A lysine sits on one of the strands of the target site, in a surface that also takes in a glutamine-rich stretch of helix and a short polar loop. The target was a translational machinery protein from a Saprospiraceae bacterium, possibly a single domain of it, and the binder was a helical minibinder of 94 residues.

Target sequence: MYQDKKVAGLWIDHDKAILIETPDQSNTGDFVQIKKIKSNLHGSFGSSQNANTNKISKELHDFFRQVSQQLTGIDVVYVIGPGKAQEEFRNYVKKEGLMKSVVIEIDTADAHISDNQMVAKARSHFSSVNK

Starting binder: SKEEEEKLKKIYQDELIKIQNEERAILNELYKMIKKKELDEEKAKELKEKFDKLLKKALEIAEKLGDEDEVEFQKQMKEAMDRLMEKYEELKSQ

A model of the two together, with the target as the first chain:
Amino acid sequence: MYQDKKVAGLWIDHDKAILIETPDQSNTGDFVQIKKIKSNLHGSFGSSQNANTNKISKELHDFFRQVSQQLTGIDVVYVIGPGKAQEEFRNYVKKEGLMKSVVIEIDTADAHISDNQMVAKARSHFSSVNK
Amino acid sequence: SKEEEEKLKKIYQDELIKIQNEERAILNELYKMIKKKELDEEKAKELKEKFDKLLKKALEIAEKLGDEDEVEFQKQMKEAMDRLMEKYEELKSQ
């Protein structure tokens, strides 16, 4: 039961992260606050092949650290994305000892969903936990 | 120079992250005070004053960066504080 739990939605890919929050961080509030964080990744780091995509560059690690800093105080984060970044993010924060008390839930979504669709997906996820 | 501008932008962006986290902590602390109905007027005033200073600083940085997304985020943060203070005043009057 998520009584008094602080929650957030997180879209993440290798280009950006979008935090979806409620004003009071409650799981019953309106998911309306959207904070965008852009990655510093450039084409020079994007030369990795599929066979080599398991490696995380220094720039990607710096990006993941910045994202984790935005989730200070969150109890549960619902992480969505179109690729592998959500798993890479979870692995990174766990390996670095970041966000130790945070439940990280992962899902996949189409690369082309809108901000409004991201908000709806986060709201639906946290609403369904009570059913 | 452009190189100096990019270094300044990084410094401002790091400062914004700190401000945003402090704002979130203030909203959460005020939310808990309201939820428990354990109102402390002196502390609520202190939290509101600190939040207002952080909000003003974040907006100044956002303006320097030309970051319209941050301006919109801070507008939403202010609206959240306003709603919490309204709820606080309702409970205080009971």
């Amino acid at each position: 039961m998520y009584q008094d739990k602080k929650v957030a939605g997180l879209w993440i890919d290798h280009d950006k992260a979008i935090l979806i929050e409620t004003p009071d961080q409650s799981n019953t509030g309106d998911f309306v606050q959207i904070k965008k964080i852009k990655s510093n990744l450039h084409g020079s780091f994007g030369s990795s092949q599929n066979a080599n995509t398991n490696k995380i560059s220094k720039e990607l690690h710096d990006f993941f650290r910045q994202v984790s800093q935005q989730l200070t105080g969150i109890d549960v984060v619902y992480v969505i994305g179109p690729g592998k970044a959500q798993e890479e993010f979870r692995n990174y924060v766990k390996k670095e000892g970041l966000m130790k008390s945070v439940v990280i839930e992962i899902d996949t979504a189409d690369a082309h969903i809108s901000d409004n669709q991201m908000v709806a997906k986060a709201r639906s996820h946290f609403s369904s936990v009570n059913k | 120079s452009k190189e100096e501008e990019e270094k300044l932008k990084k410094i401002y962006q790091d400062e914004l992250i700190k401000i945003q986290n402090e704002e979130r902590a203030i909203l959460n602390e005020l939310y808990k005070m309201i939820k428990k109905k354990e109102l402390d007027e002196e502390k609520a005033k202190e939290l509101k004053e600190k939040f207002d200073k952080l909000l003003k600083k974040a907006l100044e940085i956002a303006e320097k960066l030309g970051d319209e997304d941050e301006v919109e985020f801070q507008k939403q943060m202010k609206e959240a504080m306003d709603r919490l203070m309204e709820k606080y005043e309702e409970l205080k009057s009971q």

All structures and outcomes here were computed from models of the interface, and none was measured. Each variant added one mutation to the best design so far, the incumbent, and was compared with it.

## Position 35, aspartate

With aspartate in place of the binder's Lys35, the interface was predicted to be less stable. This helix 1 lysine had no lasting contact with the target, and the variant could not be placed with confidence. The charge reversal may have mattered, but the contacts did not explain the loss.

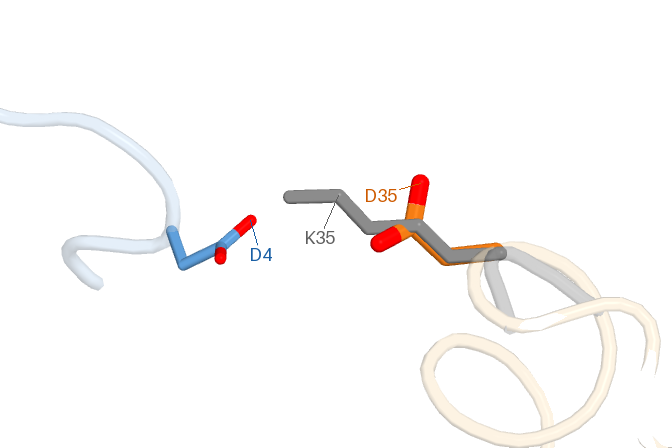
Aspartate (orange) in place of binder Lys35 (gray), overlaid on the earlier pose, with target Asp4 (blue). Only one of the repeated predictions is pictured each time, with dashes for its possible hydrogen bonds; a bond that most other predictions lack is treated as absent in the text.

## Position 76, threonine

The binder bearing threonine in place of Gln76 underperformed the incumbent in the prediction. From helix 3, the glutamine had rested against target Gln33 and shared a backbone hydrogen bond with it. The variant's placement was uncertain. Short, branched threonine may have lacked the reach, and it also suits helices less well.

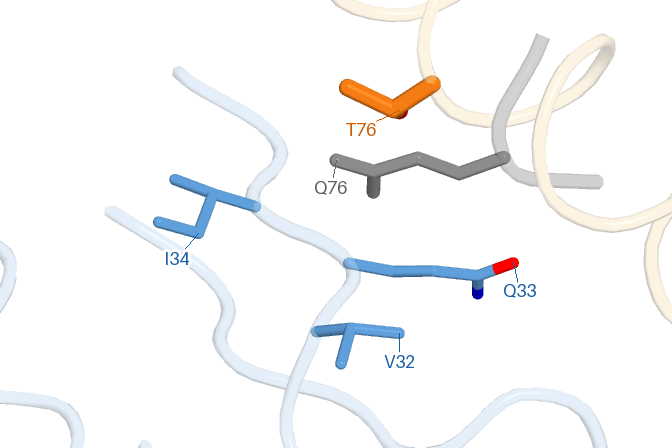
Threonine in place of binder Gln76, with target Val32, Gln33 and Ile34.

## Position 24, histidine

Histidine in place of the binder's Arg24 seemed to diminish predicted affinity. This helix 1 arginine had formed a salt bridge with target Glu21, leaned on Gln25 and hydrogen-bonded to Gln70. No reliable binding mode emerged with histidine, which is shorter and mostly uncharged and probably could not span those partners.

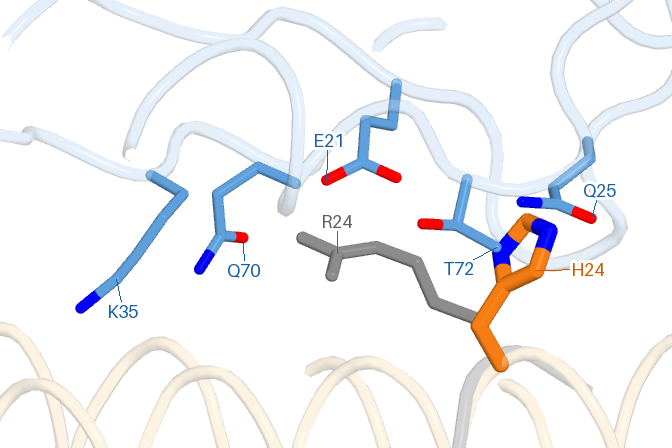
Histidine in place of binder Arg24, overlaid on the earlier pose, with target Glu21, Gln25, Lys35, Gln70 and Thr72.

## Position 20, alanine

The variant with alanine in place of Gln20 was predicted to bind more tightly and became the incumbent. The glutamine, on helix 1, had hydrogen-bonded to target Gln70, which alanine only grazed. Perhaps the longer side chain had fitted awkwardly, costing more than its bond repaid.

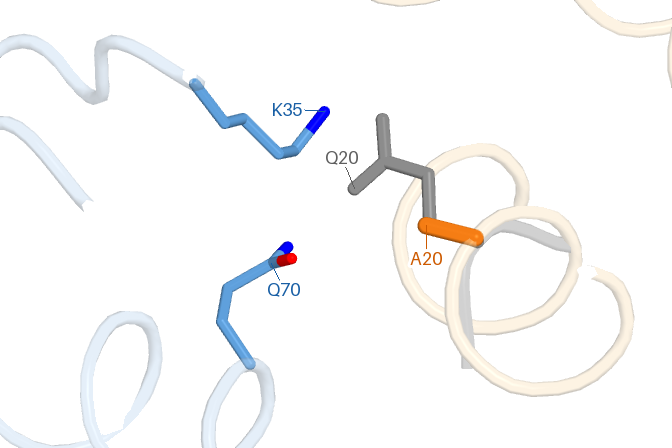
Alanine in place of binder Gln20, with target Lys35 and Gln70.

## Position 23, glutamine

With glutamine in place of the binder's Glu23, the modelled interface was about as stable as before. Neither residue engaged the target consistently from this helix 1 position. Elsewhere, binder Lys10 and Asp69 gained salt bridges to target Asp62 and Lys38, and binder Leu27 met target Pro23, without net benefit. The mutation was not kept.

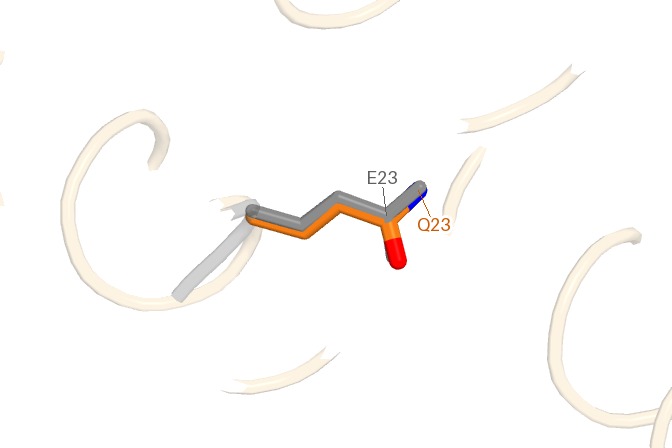
Glutamine in place of binder Glu23, with no target residue near enough to draw.

## Position 17, glutamate

The binder bearing glutamate in place of Ile17 was computed to fall far short of the incumbent. The isoleucine had nestled against Gln66, Gln69 and Gln70 on the target helix, and without it the model found no dependable arrangement. Glutamines offer hydrocarbon stems for packing, and burying a charge against them was probably costly.

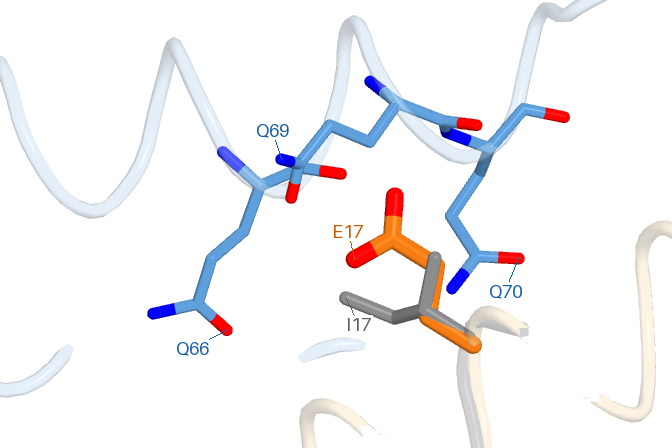
Glutamate in place of binder Ile17, overlaid on the earlier pose, with target Gln66, Gln69 and Gln70.

## Position 28, glutamine

Glutamine in place of the binder's Asn28 seemed to enhance predicted affinity and was carried forward with Ala20. From helix 1, asparagine had hydrogen-bonded to the backbone of target Asp24. Glutamine instead lay against Asp24 and bonded to Gln25, suggesting that its extra methylene improved the fit to this loop. Binder Lys10 also gained a salt bridge to target Asp62.

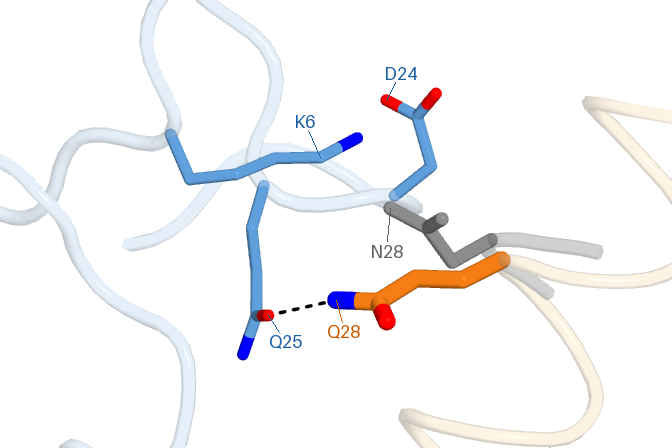
Glutamine in place of binder Asn28, with target Lys6, Asp24 and Gln25.

## Position 70, glutamine

The variant with glutamine in place of the binder's Glu70 was expected to bind far less tightly. The glutamate, on helix 3, had formed a salt bridge with target Lys35. Glutamine has nearly the same shape, yet the complex could no longer be modelled confidently, which pointed to the missing charge.

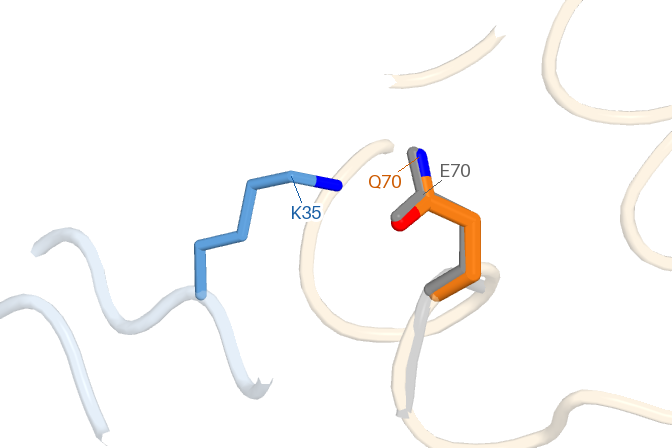
Glutamine in place of binder Glu70, overlaid on the earlier pose, with target Lys35.

## Position 20, asparagine

With asparagine in place of Ala20, the interface was predicted to be more stable, and this variant became the incumbent. Alanine had only brushed target Lys35 and Gln70, whereas asparagine hydrogen-bonded to both. An amide shorter than the original glutamine apparently suited the gap. Binder Asp14 also gained a salt bridge to target Arg65 and binder Phe73 reached target Ile34, while binder Ile17 lost touch with target Gln70.

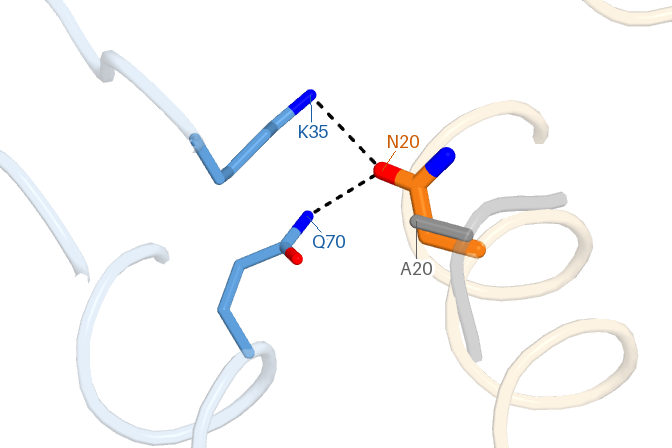
Asparagine in place of binder Ala20, with target Lys35 and Gln70.

## Position 20, leucine

The binder bearing leucine in place of Asn20 greatly underperformed the incumbent in the prediction, and its position on the target was unresolved. Leucine cannot make asparagine's hydrogen bonds to target Lys35 and Gln70. Alanine had been tolerated without them, so the likelier problem was nonpolar bulk crowding these polar groups.

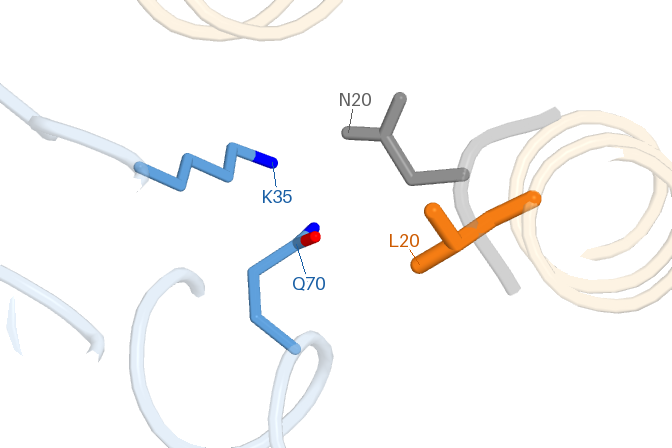
Leucine in place of binder Asn20, with target Lys35 and Gln70.

## Position 28, tyrosine

Tyrosine in place of the binder's Gln28 seemed to lower predicted affinity. The ring lay against target Lys6, giving up glutamine's contacts with Asp24 and Gln25. Neighbouring contacts rearranged, with binder Tyr31 trading target Pro23 for Ser26, and the bridge from binder Asp14 to target Arg65 disappeared. The ring may have been too large to follow the loop.

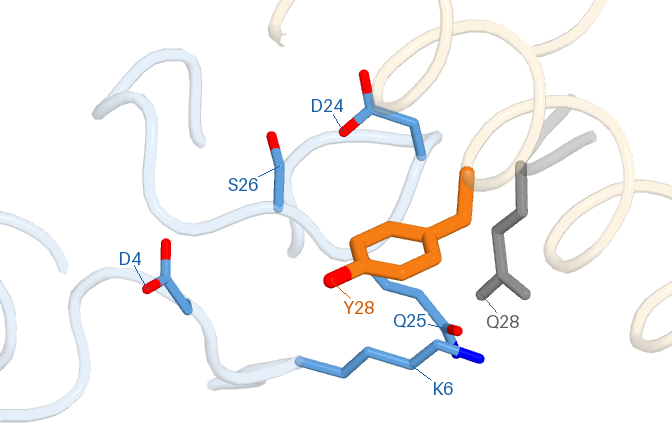
Tyrosine in place of binder Gln28, with target Asp4, Lys6, Asp24, Gln25 and Ser26.

## Position 31, histidine

The variant with histidine in place of Tyr31 was predicted to bind about as tightly as the incumbent, which was retained. From helix 1, tyrosine had covered target Pro23 and Asp24. Histidine left Pro23 but stayed against Asp24 and hydrogen-bonded to it, plausibly an even trade. The bridge from binder Lys10 to target Asp62 also lapsed.

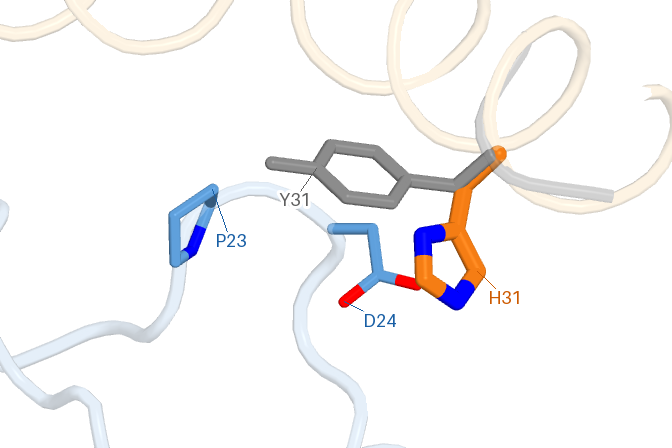
Histidine in place of binder Tyr31, with target Pro23 and Asp24.

## Position 83, phenylalanine

With phenylalanine in place of the binder's Arg83, the computed interface was much less stable. This helix 3 arginine had only skimmed target Val32, and phenylalanine found no regular partner. Binder Asp14 lost its bridge to target Arg65, but these modest changes did not account for so large a drop.

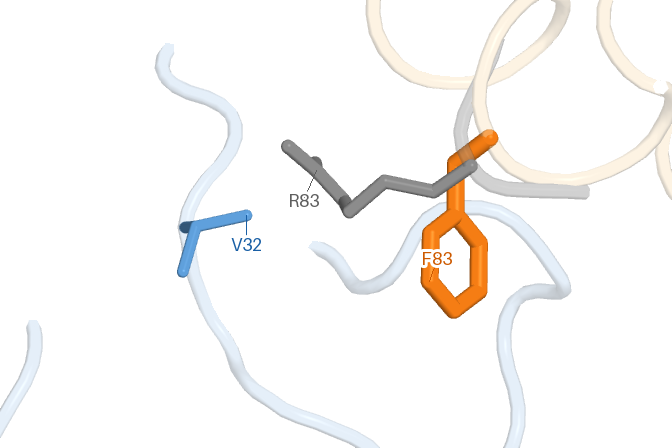
Phenylalanine in place of binder Arg83, with target Val32.

## Position 24, leucine

The binder bearing leucine in place of Arg24 was predicted to perform far below the incumbent and could not be positioned reliably. Arginine had lain against target Glu21, paired with its charge and hydrogen-bonded to Gln70. Leucine offers neither charge nor hydrogen bonds. Together with histidine, it suggested a need for a long, positive side chain.

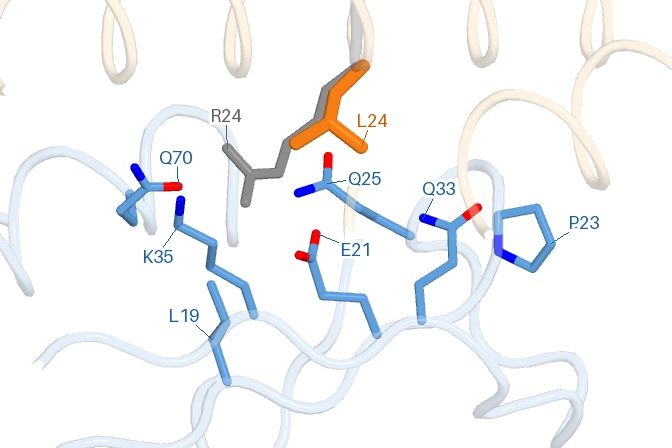
Leucine in place of binder Arg24, overlaid on the earlier pose, with target Leu19, Glu21, Pro23, Gln25, Gln33, Lys35 and Gln70.

## Position 20, tyrosine

Tyrosine in place of Asn20 seemed to diminish predicted affinity sharply. It replaced asparagine's hydrogen bonds with packing against target Leu19, Lys35 and Gln70 and a bond to Glu21, but the binder shifted. Binder Lys10 and Asp14 lost their salt bridges, and binder Arg24 exchanged its earlier bond to target Gln70 for bonds to the backbone of Gln70 and Thr72. The ring apparently made room for itself at the expense of the wider interface.

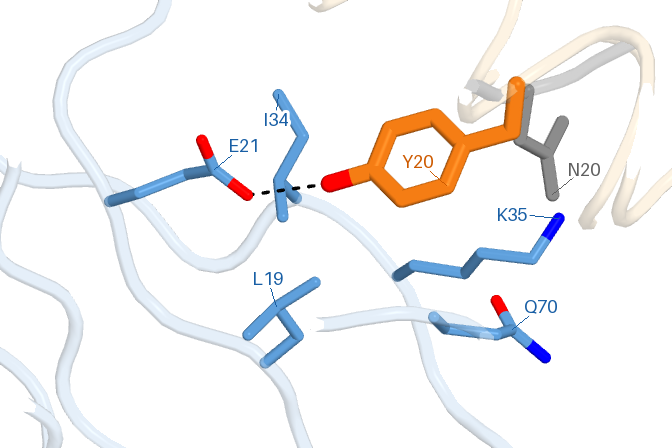
Tyrosine in place of binder Asn20, with target Leu19, Glu21, Ile34, Lys35 and Gln70.

## Position 70, methionine

The variant with methionine in place of the binder's Glu70 was predicted to bind much more weakly, with no trustworthy placement. Methionine has ample length but cannot form the salt bridge to target Lys35. As with glutamine, losing the negative charge was the likely cause.

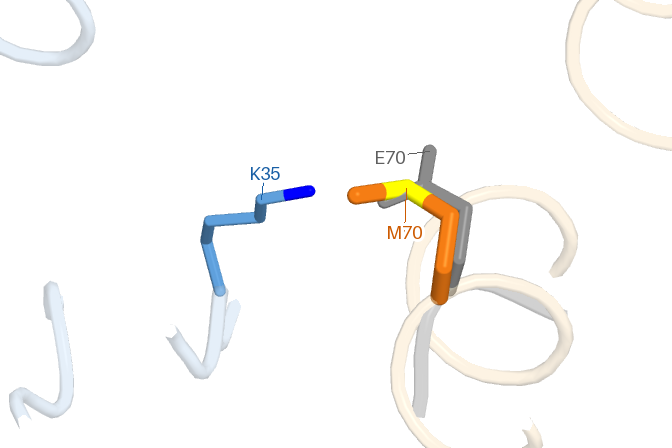
Methionine in place of binder Glu70, overlaid on the earlier pose, with target Lys35.

## The resulting design

The best design carried asparagine in place of Gln20 and glutamine in place of Asn28. It was predicted to be far better than the starting binder, with a confidently modelled interface.

Final binder: SKEEEEKLKKIYQDELIKINNEERAILQELYKMIKKKELDEEKAKELKEKFDKLLKKALEIAEKLGDEDEVEFQKQMKEAMDRLMEKYEELKSQ

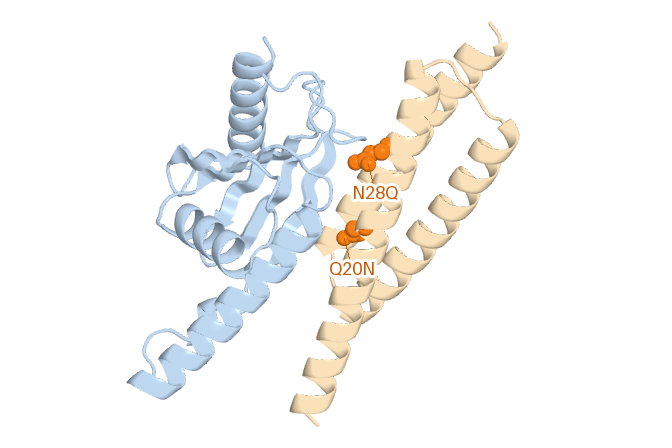
The final complex, with the target pale blue, the binder pale orange and the side chains that differ from the start as orange spheres.

## What this target wants

The predictions favored a negative side chain at binder position 70 to meet target Lys35, arginine at 24 to link target Glu21 and Gln70, and nonpolar isoleucine at 17 against the target's helical glutamines. Amide length mattered: short asparagine did best at 20, between target Lys35 and Gln70, while longer glutamine did best at 28, beside target Asp24 and Gln25. Glutamine was also preferred to threonine at 76, along the target strand.

Binder position 31 accepted tyrosine or histidine, and 23 accepted glutamate or glutamine. Binder Lys10, Asp14, Asn21, Asp69, Phe73 and Ala80 supplied further contacts but were not varied.

The predictions argued against neutralizing binder positions 24 or 70, putting an acid at 17, or adding bulk at 20 or an aromatic ring at 28. They also favored keeping the binder's Lys35 and Arg83, whose replacements fared poorly even though these residues had little or no contact with the target.